A proline in a loop of the target, a gammaproteobacterial protein annotated as dihydroorotate dehydrogenase, sits in the middle of the binding site. To one side lie helix residues, among them an isoleucine and a histidine, and to the other a strand carrying a tyrosine and a tryptophan. The binder is a nanobody (VHH). All structures here are predicted, and every outcome is computed from the modelled interface rather than measured.

Target sequence: MPLLIFCTCPDADIAEHLARELVAAKLAACVNILPGVRSVYAWQGAIESAGEHLLLIKSHRERYAELEALLKQLHPYDVPEIIALPIERGSADYLHWMNSCLAID

Starting nanobody: QVQLQESGGGLVQPGGSLRLSCAASGFTSGDSIMSWVRQAPGEGREWVSFISKGDTYTYYADSVKGRFTIARDNVKNTLYLLMDSLKSDDTAVYYCAKAGRPGSDPNGGYWGQGTQVTVSS

Structure prediction before any mutation:
Amino acid sequence: MPLLIFCTCPDADIAEHLARELVAAKLAACVNILPGVRSVYAWQGAIESAGEHLLLIKSHRERYAELEALLKQLHPYDVPEIIALPIERGSADYLHWMNSCLAID
Amino acid sequence: QVQLQESGGGLVQPGGSLRLSCAASGFTSGDSIMSWVRQAPGEGREWVSFISKGDTYTYYADSVKGRFTIARDNVKNTLYLLMDSLKSDDTAVYYCAKAGRPGSDPNGGYWGQGTQVTVSS
């Protein structure tokens, strides 16, 4: 099952570093890095906001556990945002390419 | 209650060195991810370096690699940033941060008040 994983980062250099480490480890086929994300949330009785970068990580169920572990190891947040959605459909050639990047048969 | 107090900033010439300190109270620094974050006037925040729980991993931004060193003294509950070969581009307020959580501002939680580093000839 191919997965799309969301992970937010505090700046561009960390986002680039995480993306490169995931691809080099064959835990992600591709990572898109989106700047200009505004995160709004409640913390300790106040509404806070911050600018962040969003990683869109294309991976697979078989790689998720290692992917999550590596993100947690290399992330500056104590509880980083890491959530996954199943990719219901994709172009066959693209999904095949993803599996080859992840070394999945 | 978590408190972080930075010190050791100042005015220095290019090529000089400084050592920043961050005294932590209300928690054990070694049990947390601790970060140095800087902000220059008119610029966004930049994570300069961080150190993982148990000191097993350190990160440096490309702009400071080979020049800056993060270190932690768990007996004194203090985080350090050793800065060598300083450049004018390193001029900023440097903040110590616990866990580096998104959306936390320097006054809103787990950040210190900052210490100014100015590099000029």
């Amino acid at each position: 099952m191919p997965l799309l994983i969301f992970c937010t980062c505090p700046d561009a250099d960390i986002a680039e570093h995480l993306a490169r480490e995931l691809v080099a480890a064959k835990l992600a086929a591709c990572v898109n890095i989106l700047p200009g994300v505004r995160s709004v949330y409640a913390w300790q009785g106040a509404i806070e906001s911050a600018g962040e970068h969003l990683l869109l990580i294309k991976s697979h169920r078989e790689r998720y556990a290692e992917l999550e572990a590596l993100l947690k190891q290399l992330h500056p947040y104590d509880v980083p945002e890491i959530i996954a959605l199943p990719i219901e459909r994709g172009s066959a050639d693209y999904l095949h390419w993803m599996n080859s990047c992840l070394a999945i048969d | 209650q978590v408190q972080l107090q930075e010190s050791g900033g100042g005015l220095v010439q290019p090529g000089g060195s400084l050592r920043l300190s961050c005294a932590a109270s209300g928690f054990t620094s070694g049990d947390s991810i601790m970060s140095w974050v800087r902000q220059a006037p008119g610029e966004g925040r930049e994570w300069v370096s961080f150190i993982s729980k148990g000191d097993t991993y350190t990160y440096y931004a490309d702009s400071v690699k080979g020049r800056f060193t993060i270190a932690r003294d768990n007996v004194k509950n203090t985080l350090y940033l050793l800065m060598d070969s300083l450049k004018s581009d390193d001029t900023a307020v440097y903040y110590c941060a616990k866990a580096g959580r998104p959306g936390s501002d320097p006054n809103g939680g787990y950040w210190g008040q900052g210490t100014q580093v100015t590099v000029s000839s």

Numbering runs sequentially along each chain, not by an antibody scheme. Each design edits the parent, the best nanobody so far.

The first design changes Pro102 to Phe and Asp105 to Pro in CDR3. Pro102 rests on target Glu52 and Tyr77 and hydrogen-bonds through its backbone to target Tyr41, while Asp105 has no stable partner. The pair is predicted to be beneficial, and this design becomes the parent. The nanobody shifts, Pro105 settles against target Tyr41, and Phe102 only grazes target Val79. Binder residues 102 to 104 lose their backbone hydrogen bonds to that tyrosine. Moving the proline may favor a better-fitting loop shape, but neither edit can be credited alone.

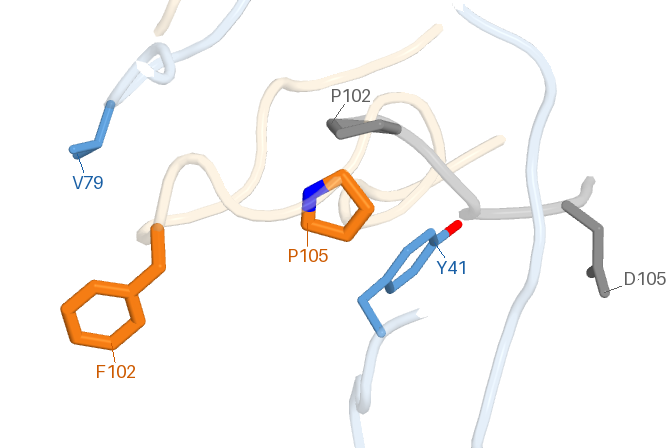
Pro102 to Phe and Asp105 to Pro near target Tyr41 and Val79, with the old binder laid onto the new pose, old side chains gray, new ones orange and target residues blue. Dashes in these pictures mark polar contacts in a single prediction; the text goes by what most predictions agree on, which may be fewer bonds.

Gly100 to Ser comes with Pro106 to Glu. Gly100 brushes target Trp43 and Asp78, and Pro106 lies against target Ala50, Glu52 and Tyr77. Computed binding is about level, so the parent stays. In a shifted pose, Ser100 skims target Tyr77, Glu106 finds no lasting partner, and Pro105 leaves target Tyr41. Binder Arg101 may compensate by hydrogen-bonding to target Thr8, forming a salt bridge with Glu52 and leaning on Tyr77.

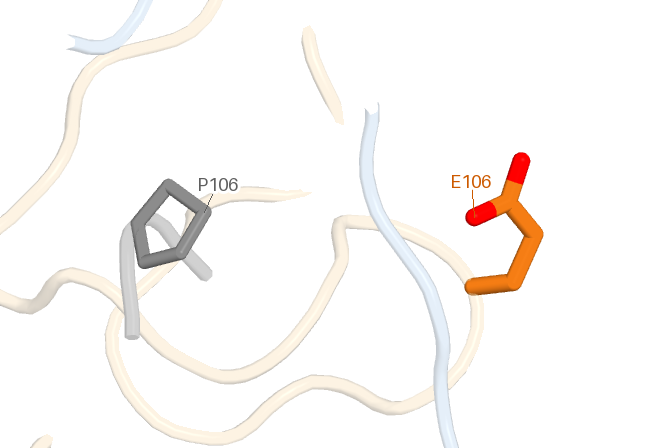
Pro106 to Glu, with the old binder laid onto the new pose and no target residue close enough to draw.

In CDR2, Tyr57 to Lys replaces a residue that hydrogen-bonds to target His17 and covers Leu74. The edit is expected to reduce affinity sharply. Lys57 lies along target Gln73 and Leu74 without the hydrogen bond, and binder Ala99 gains contact with target Tyr77. A flexible, charged chain seems a poor substitute for a ring that holds a hydroxyl in place.

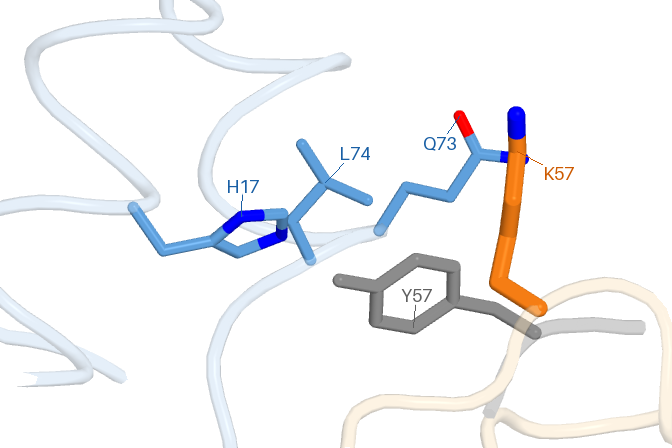
Tyr57 to Lys beside target His17, Gln73 and Leu74.

Tyr59 to Thr exchanges the nearby ring that sits on target Ile14 and His17. This design is far inferior by the score. Its placement on the target is uncertain, so no new contacts can be assigned. Threonine is probably too short to cover the helix surface as tyrosine does.

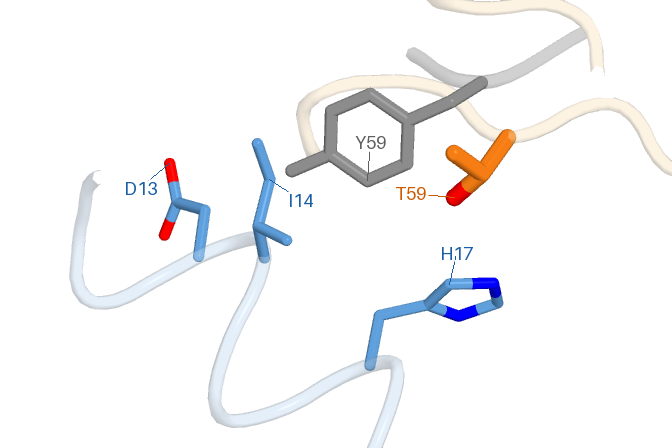
Tyr59 to Thr with target Asp13, Ile14 and His17.

The next design combines Tyr57 to Thr with Pro105 to Gln. In the parent, Tyr57 engages target His17 and Leu74, and Pro105 meets target Tyr41. Computed binding goes down. Thr57 trades its old contacts for a hydrogen bond to target Gln73, while Gln105 stays on target Tyr41. Loss of the binder tyrosine is a plausible cause, given the lysine result, though the edits are not separated.

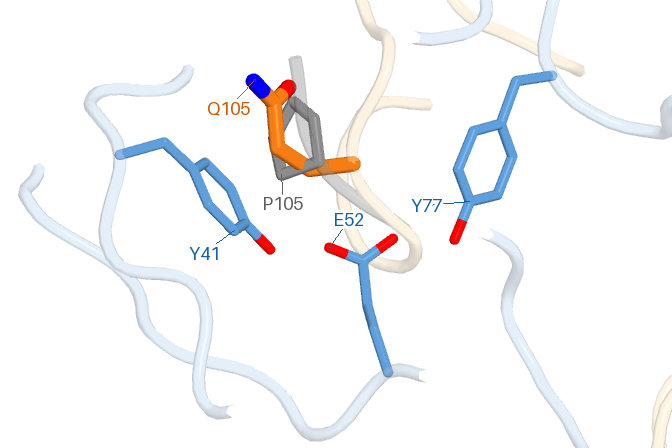
Pro105 to Gln near target Tyr41, Glu52 and Tyr77.

Ile33 to Leu alters the CDR1 side chain resting on Pro76, the target's central proline. The change is predicted to be strongly deleterious. Leu33 still meets that proline, so the contacts do not explain the drop. Isoleucine branches closer to the backbone, and that shape may matter here.

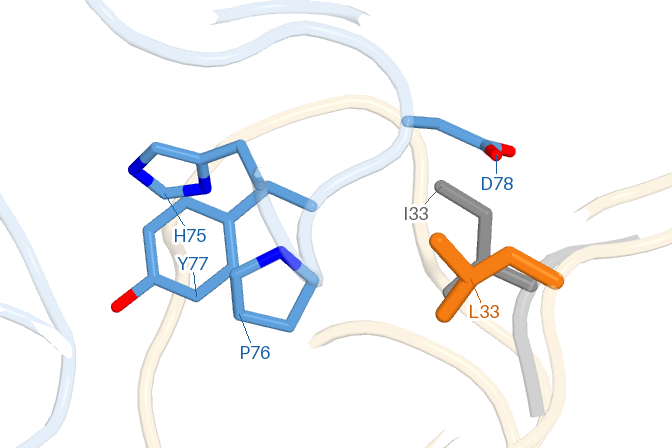
Ile33 to Leu beside target His75, Pro76, Tyr77 and Asp78.

Phe50 to Tyr is paired with Pro105 to Ala. Phe50, in CDR2, spans target Leu74, His75 and Pro76, and Pro105 lies on target Tyr41. The combination is predicted to be neutral and is not kept. Tyr50 remains on target His75 and Pro76, reaches Ile14 and hydrogen-bonds to the Leu74 backbone. Ala105 merely brushes target Tyr77. A gain at one position may offset a loss at the other, or both effects may be small.

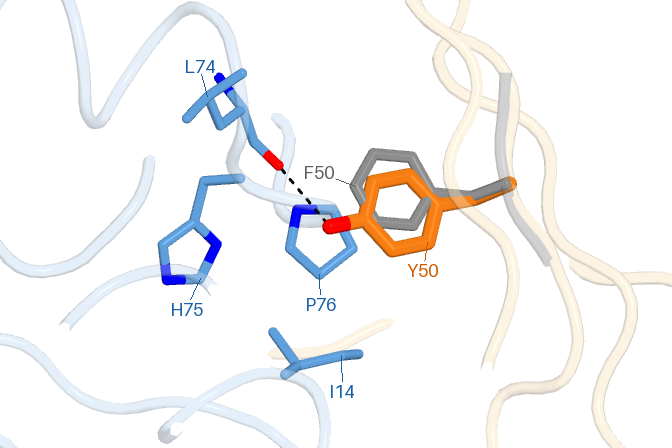
Phe50 to Tyr among target Ile14, Leu74, His75 and Pro76.

Ile33 to Thr puts a smaller, polar residue where isoleucine meets target Pro76. The design is inferior by the score. Thr33 keeps that contact, the salt bridge to target Asp78 passes from binder Lys53 to Lys98, and binder Ala99 reaches target Tyr77. Threonine preserves the branching and leucine the hydrophobic bulk, which suggests the position prefers both together.

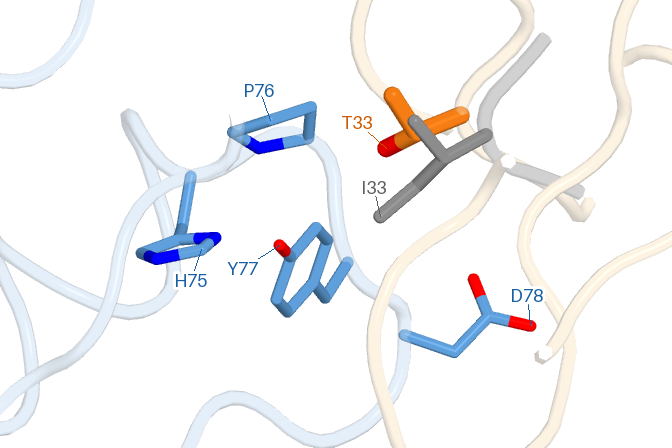
Ile33 to Thr with target His75, Pro76, Tyr77 and Asp78.

Gly100 to Glu and Arg101 to Leu change two residues in faint contact with target Trp43 and Asp78, with Arg101 also near target Val79. Computed binding hardly moves, and the parent is retained. Binder Ala99 and Glu100 form backbone-to-backbone hydrogen bonds with target Asp78, and Glu100 with target Val79 too. Leu101 rests on that valine, and Phe102 on target Ser39 and Tyr41. These gains may be cancelled by lost packing of binder Ala99, Pro105 and Tyr110 against target Asp78, Tyr41 and Trp43, respectively.

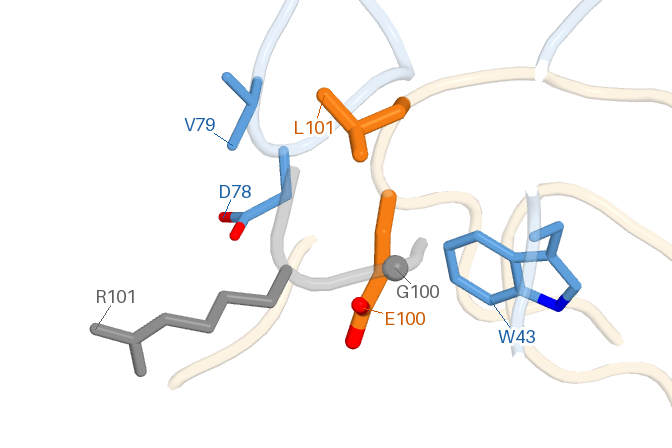
Gly100 to Glu and Arg101 to Leu near target Trp43, Asp78 and Val79.

Phe102 to Ala removes a ring that only skims target Val79. Affinity is expected to stay about the same, and the parent keeps Phe102. Ala102 makes the same faint contact. The ring appears dispensable, so the first design's gain more likely comes from removing Pro102, replacing Asp105 with proline, or both.

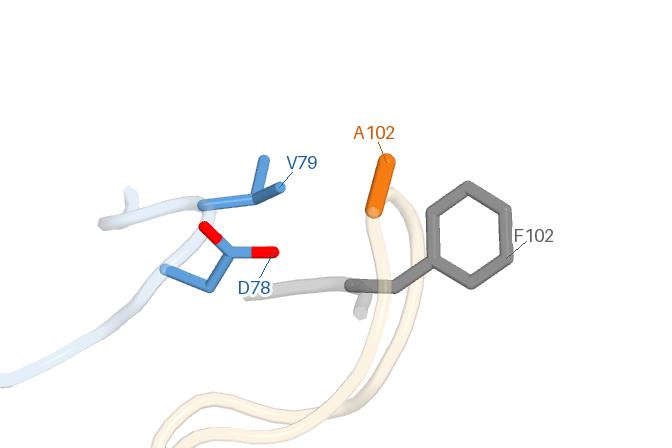
Phe102 to Ala near target Asp78 and Val79.

In CDR1, Ser35 to Met lengthens a side chain that just reaches target Pro76. This edit is predicted to be deleterious. Met35 presses on the proline, and binder Trp47, Phe102 and Asn107 gain packing against target Asp11, Val79 and Ala50, respectively. The added contacts do not account for the decline, although methionine might crowd its neighbors.

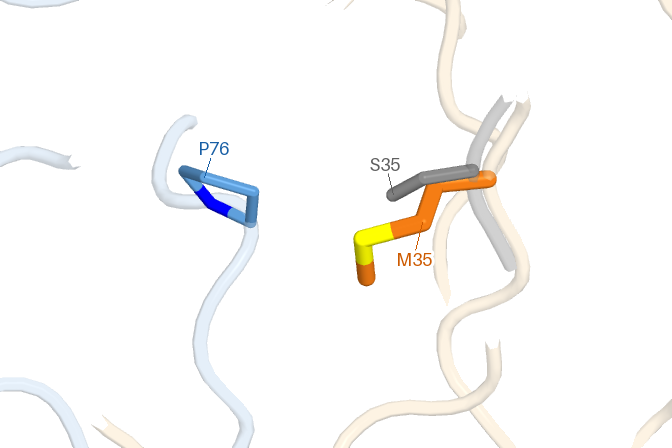
Ser35 to Met beside target Pro76.

Phe50 to Leu and Tyr59 to His are made together. Phe50 covers target Leu74, His75 and Pro76, and Tyr59 covers target Ile14 and His17. Computed binding goes down steeply, and the model offers no reliable binding position. Both edits shrink a broad aromatic surface, a likely cause, but this design cannot apportion the loss.

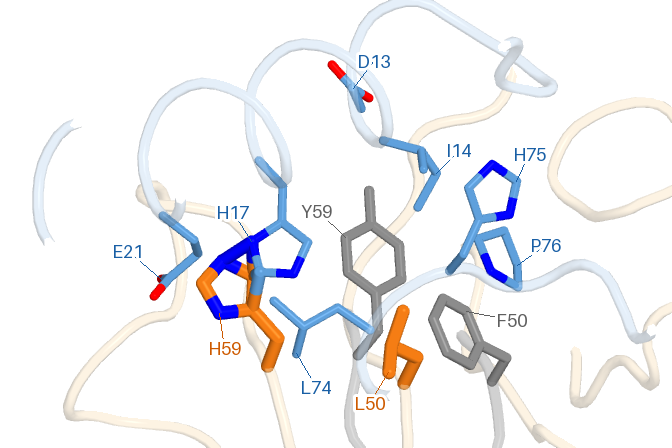
Phe50 to Leu and Tyr59 to His with target Ile14, His17, Leu74, His75 and Pro76.

Arg101 to Gly removes a long, charged CDR3 side chain from a residue that lightly touches target Trp43, Asp78 and Val79. The edit is expected to enhance affinity, and the design becomes the parent. Gly101 stays at the edge of target Asp78 and Val79. Binder Ser104 and Pro105 now lie on target Trp43, and binder Ile33 takes over from Ala99 in packing against target Asp78. The benefit looks indirect: glycine's small size and backbone freedom may let the loop settle onto the tryptophan.

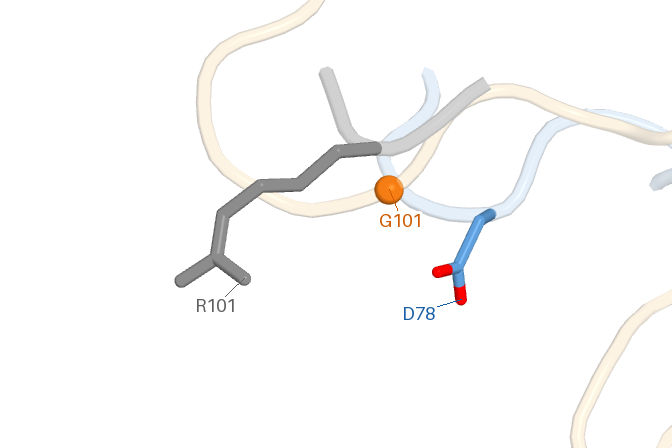
Arg101 to Gly near target Asp78.

Pro106 to Val replaces a ring that, in this parent, sits against target Tyr77, Pro80 and Glu81. By the score, the design is inferior. Val106 lies instead on target Tyr41, Ala50 and Glu52. Binder Pro105 leaves target Trp43, binder Asn107 loses its hydrogen bond to target Glu52, and Ala99 again takes Ile33's place on target Asp78. Proline's restricted backbone probably helps position its neighbors.

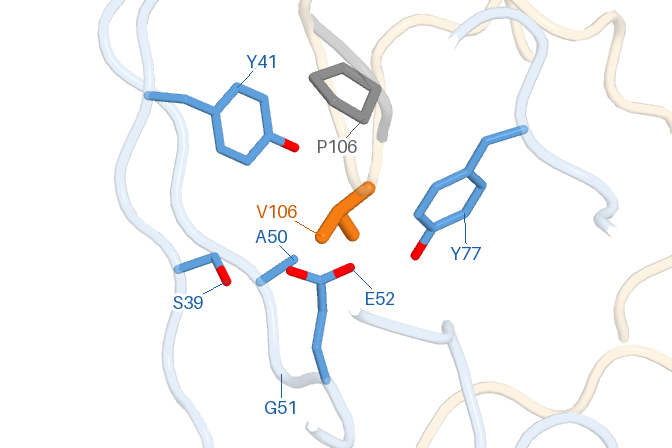
Pro106 to Val near target Tyr41, Ala50, Glu52 and Tyr77, with the old binder laid onto the new pose.

Phe50 to Trp accompanies Gly101 to Thr. Phe50 lies across target Leu74, His75 and Pro76, while Gly101 grazes target Asp78 and Val79. Together they are predicted to be highly deleterious. Both new residues keep the same partners, but binder Ile33, Ser104 and Pro106 lose target Asp78, Trp43 and Pro80, respectively. Binder Ala99 and Asn107 pick up target Asp78 and Ala50. The larger ring, the loss of glycine's flexibility, or both could unsettle the fit.

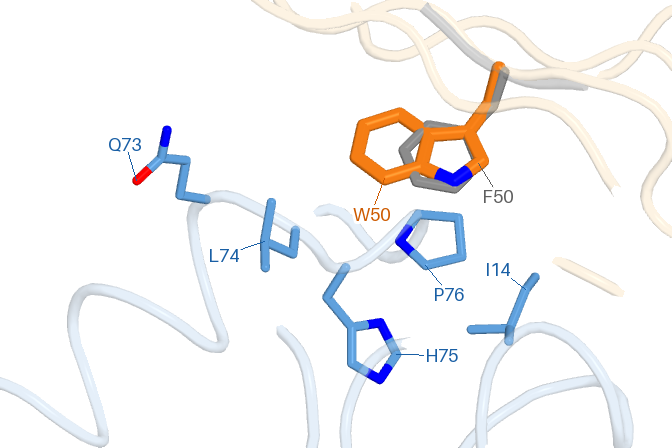
Phe50 to Trp among target Ile14, Gln73, Leu74, His75 and Pro76.

Phe50 to Leu now appears alone, replacing the ring over target Leu74, His75 and Pro76. A large reduction in affinity is expected. As in the earlier design containing this edit, the nanobody cannot be placed with confidence. Leucine is hydrophobic but smaller and not flat, so this patch seems to call for an aromatic face.

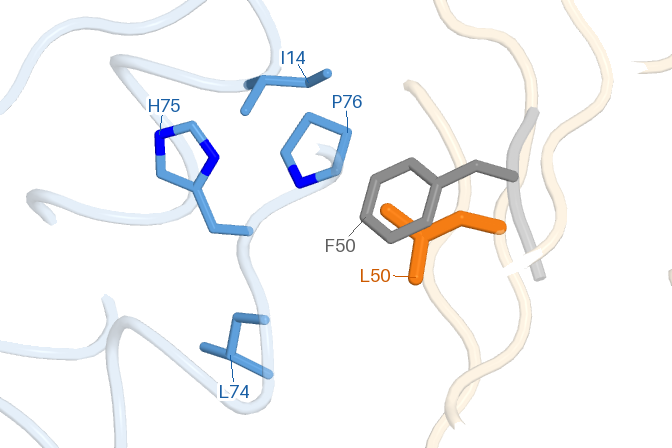
Phe50 to Leu with target Ile14, Leu74, His75 and Pro76.

At the end of CDR3, Tyr110 to Val changes a residue that leans on target Trp43. Computed binding goes down by a wide margin. Val110 makes no lasting contact, and binder Ile33, Ser104 and Pro106 again part from target Asp78, Trp43 and Pro80. Binder Ala99 returns to target Asp78, and Asn107 gains a hydrogen bond to target Tyr41. The ring at 110 probably anchors the loop on a tryptophan that valine cannot reach.

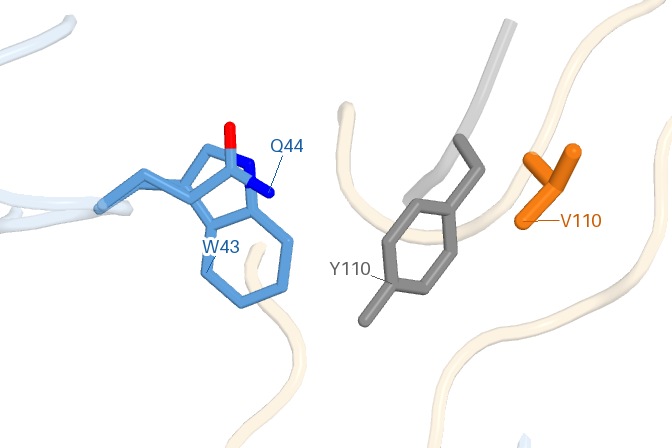
Tyr110 to Val beside target Trp43 and Gln44.

Pro105 to Leu and Pro106 to Val replace the adjacent prolines. The first touches target Tyr41 and Trp43, and the second target Tyr77, Pro80 and Glu81. The result is greatly inferior by the score. Leu105 has no stable partner, and Val106 meets only target Ala50. Binder Ile33, Ser104 and Asn107 lose their links to target Asp78, Trp43 and Glu52, although binder Ala99 and Phe102 settle on target Asp78 and Val79. The drop exceeds that for Pro106 to Val alone, suggesting that proline suits position 105 better than leucine does.

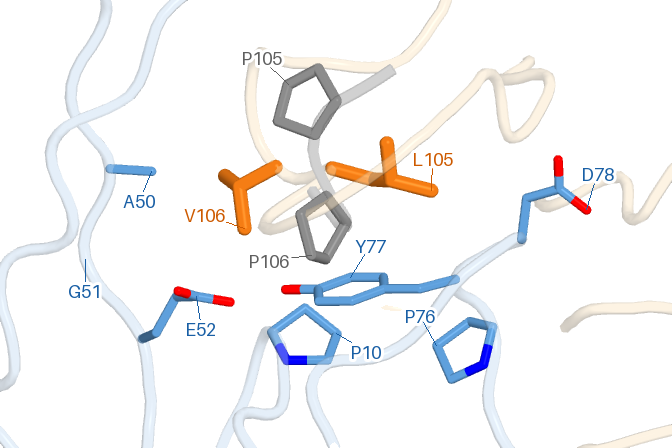
Pro105 to Leu and Pro106 to Val near target Ala50, Glu52, Pro76 and Tyr77, with the old binder laid onto the new pose.

Gly100 to Ala adds a methyl group to a residue that skims target Asp78 and Val79. It is expected to reduce affinity. Ala100 holds no contact, binder Ser104 and Pro105 come off target Trp43, and Ala99 replaces Ile33 against target Asp78. Glycine may permit the loop shape particular to this parent. Serine and glutamate here give neutral designs, but on the earlier parent and each alongside another edit.

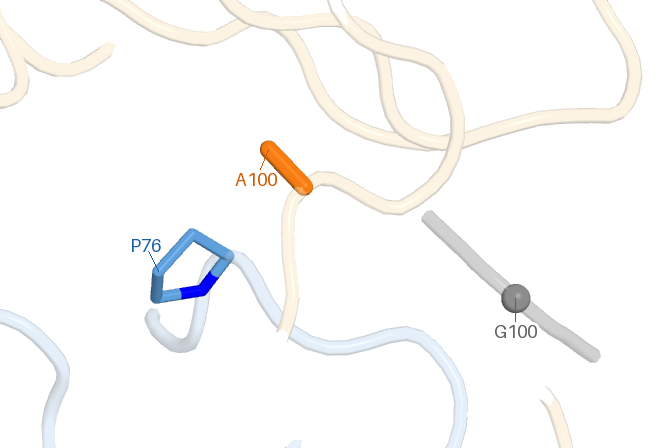
Gly100 to Ala near target Pro76.

The best design overall carries Arg101 to Gly, Pro102 to Phe and Asp105 to Pro. It is far superior to the starting nanobody by the score, and its interface is predicted with confidence.

Final nanobody: QVQLQESGGGLVQPGGSLRLSCAASGFTSGDSIMSWVRQAPGEGREWVSFISKGDTYTYYADSVKGRFTIARDNVKNTLYLLMDSLKSDDTAVYYCAKAGGFGSPPNGGYWGQGTQVTVSS

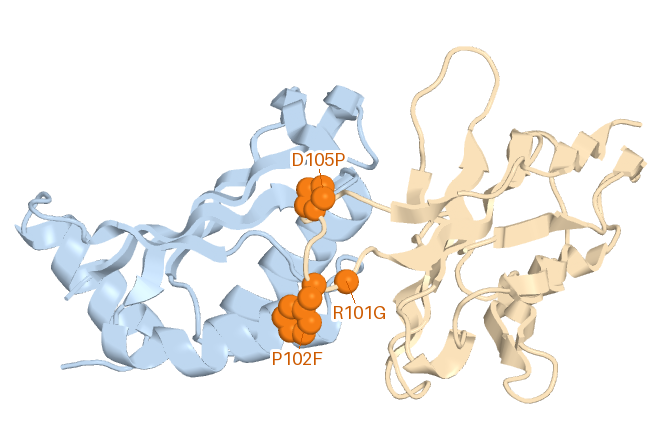
The whole final complex, with the target pale blue, the binder pale orange and the side chains that differ from the start as orange spheres.

Around target Pro76 and the neighboring helices, the predictions favor closely fitted hydrophobic side chains. Binder position 33 prefers isoleucine, position 35 a small residue such as serine, and position 50 a single aromatic ring: phenylalanine, or possibly tyrosine. Tyrosines suit binder positions 57 and 59, covering target Leu74, Ile14 and His17 and supplying a hydrogen bond to the histidine. Binder Trp47, on target Pro10 and Ile14, and binder Lys53, paired with target Asp78, appear in both the starting and final interfaces but are untested.

Along the strand bearing target Tyr41 and Trp43, the predictions favor a CDR3 with glycines at 100 and 101, prolines at 105 and 106, and tyrosine at 110. This arrangement brings binder Ser104, Pro105 and Tyr110 onto the tryptophan and lets binder Asn107 hydrogen-bond to target Glu52, while position 102 appears to need no large side chain. The predictions disfavor swapping the rings at 50, 57, 59 or 110 for nonaromatic side chains, reshaping Ile33, adding bulk at 35 and replacing the proline pair, even where the edit brings new contacts.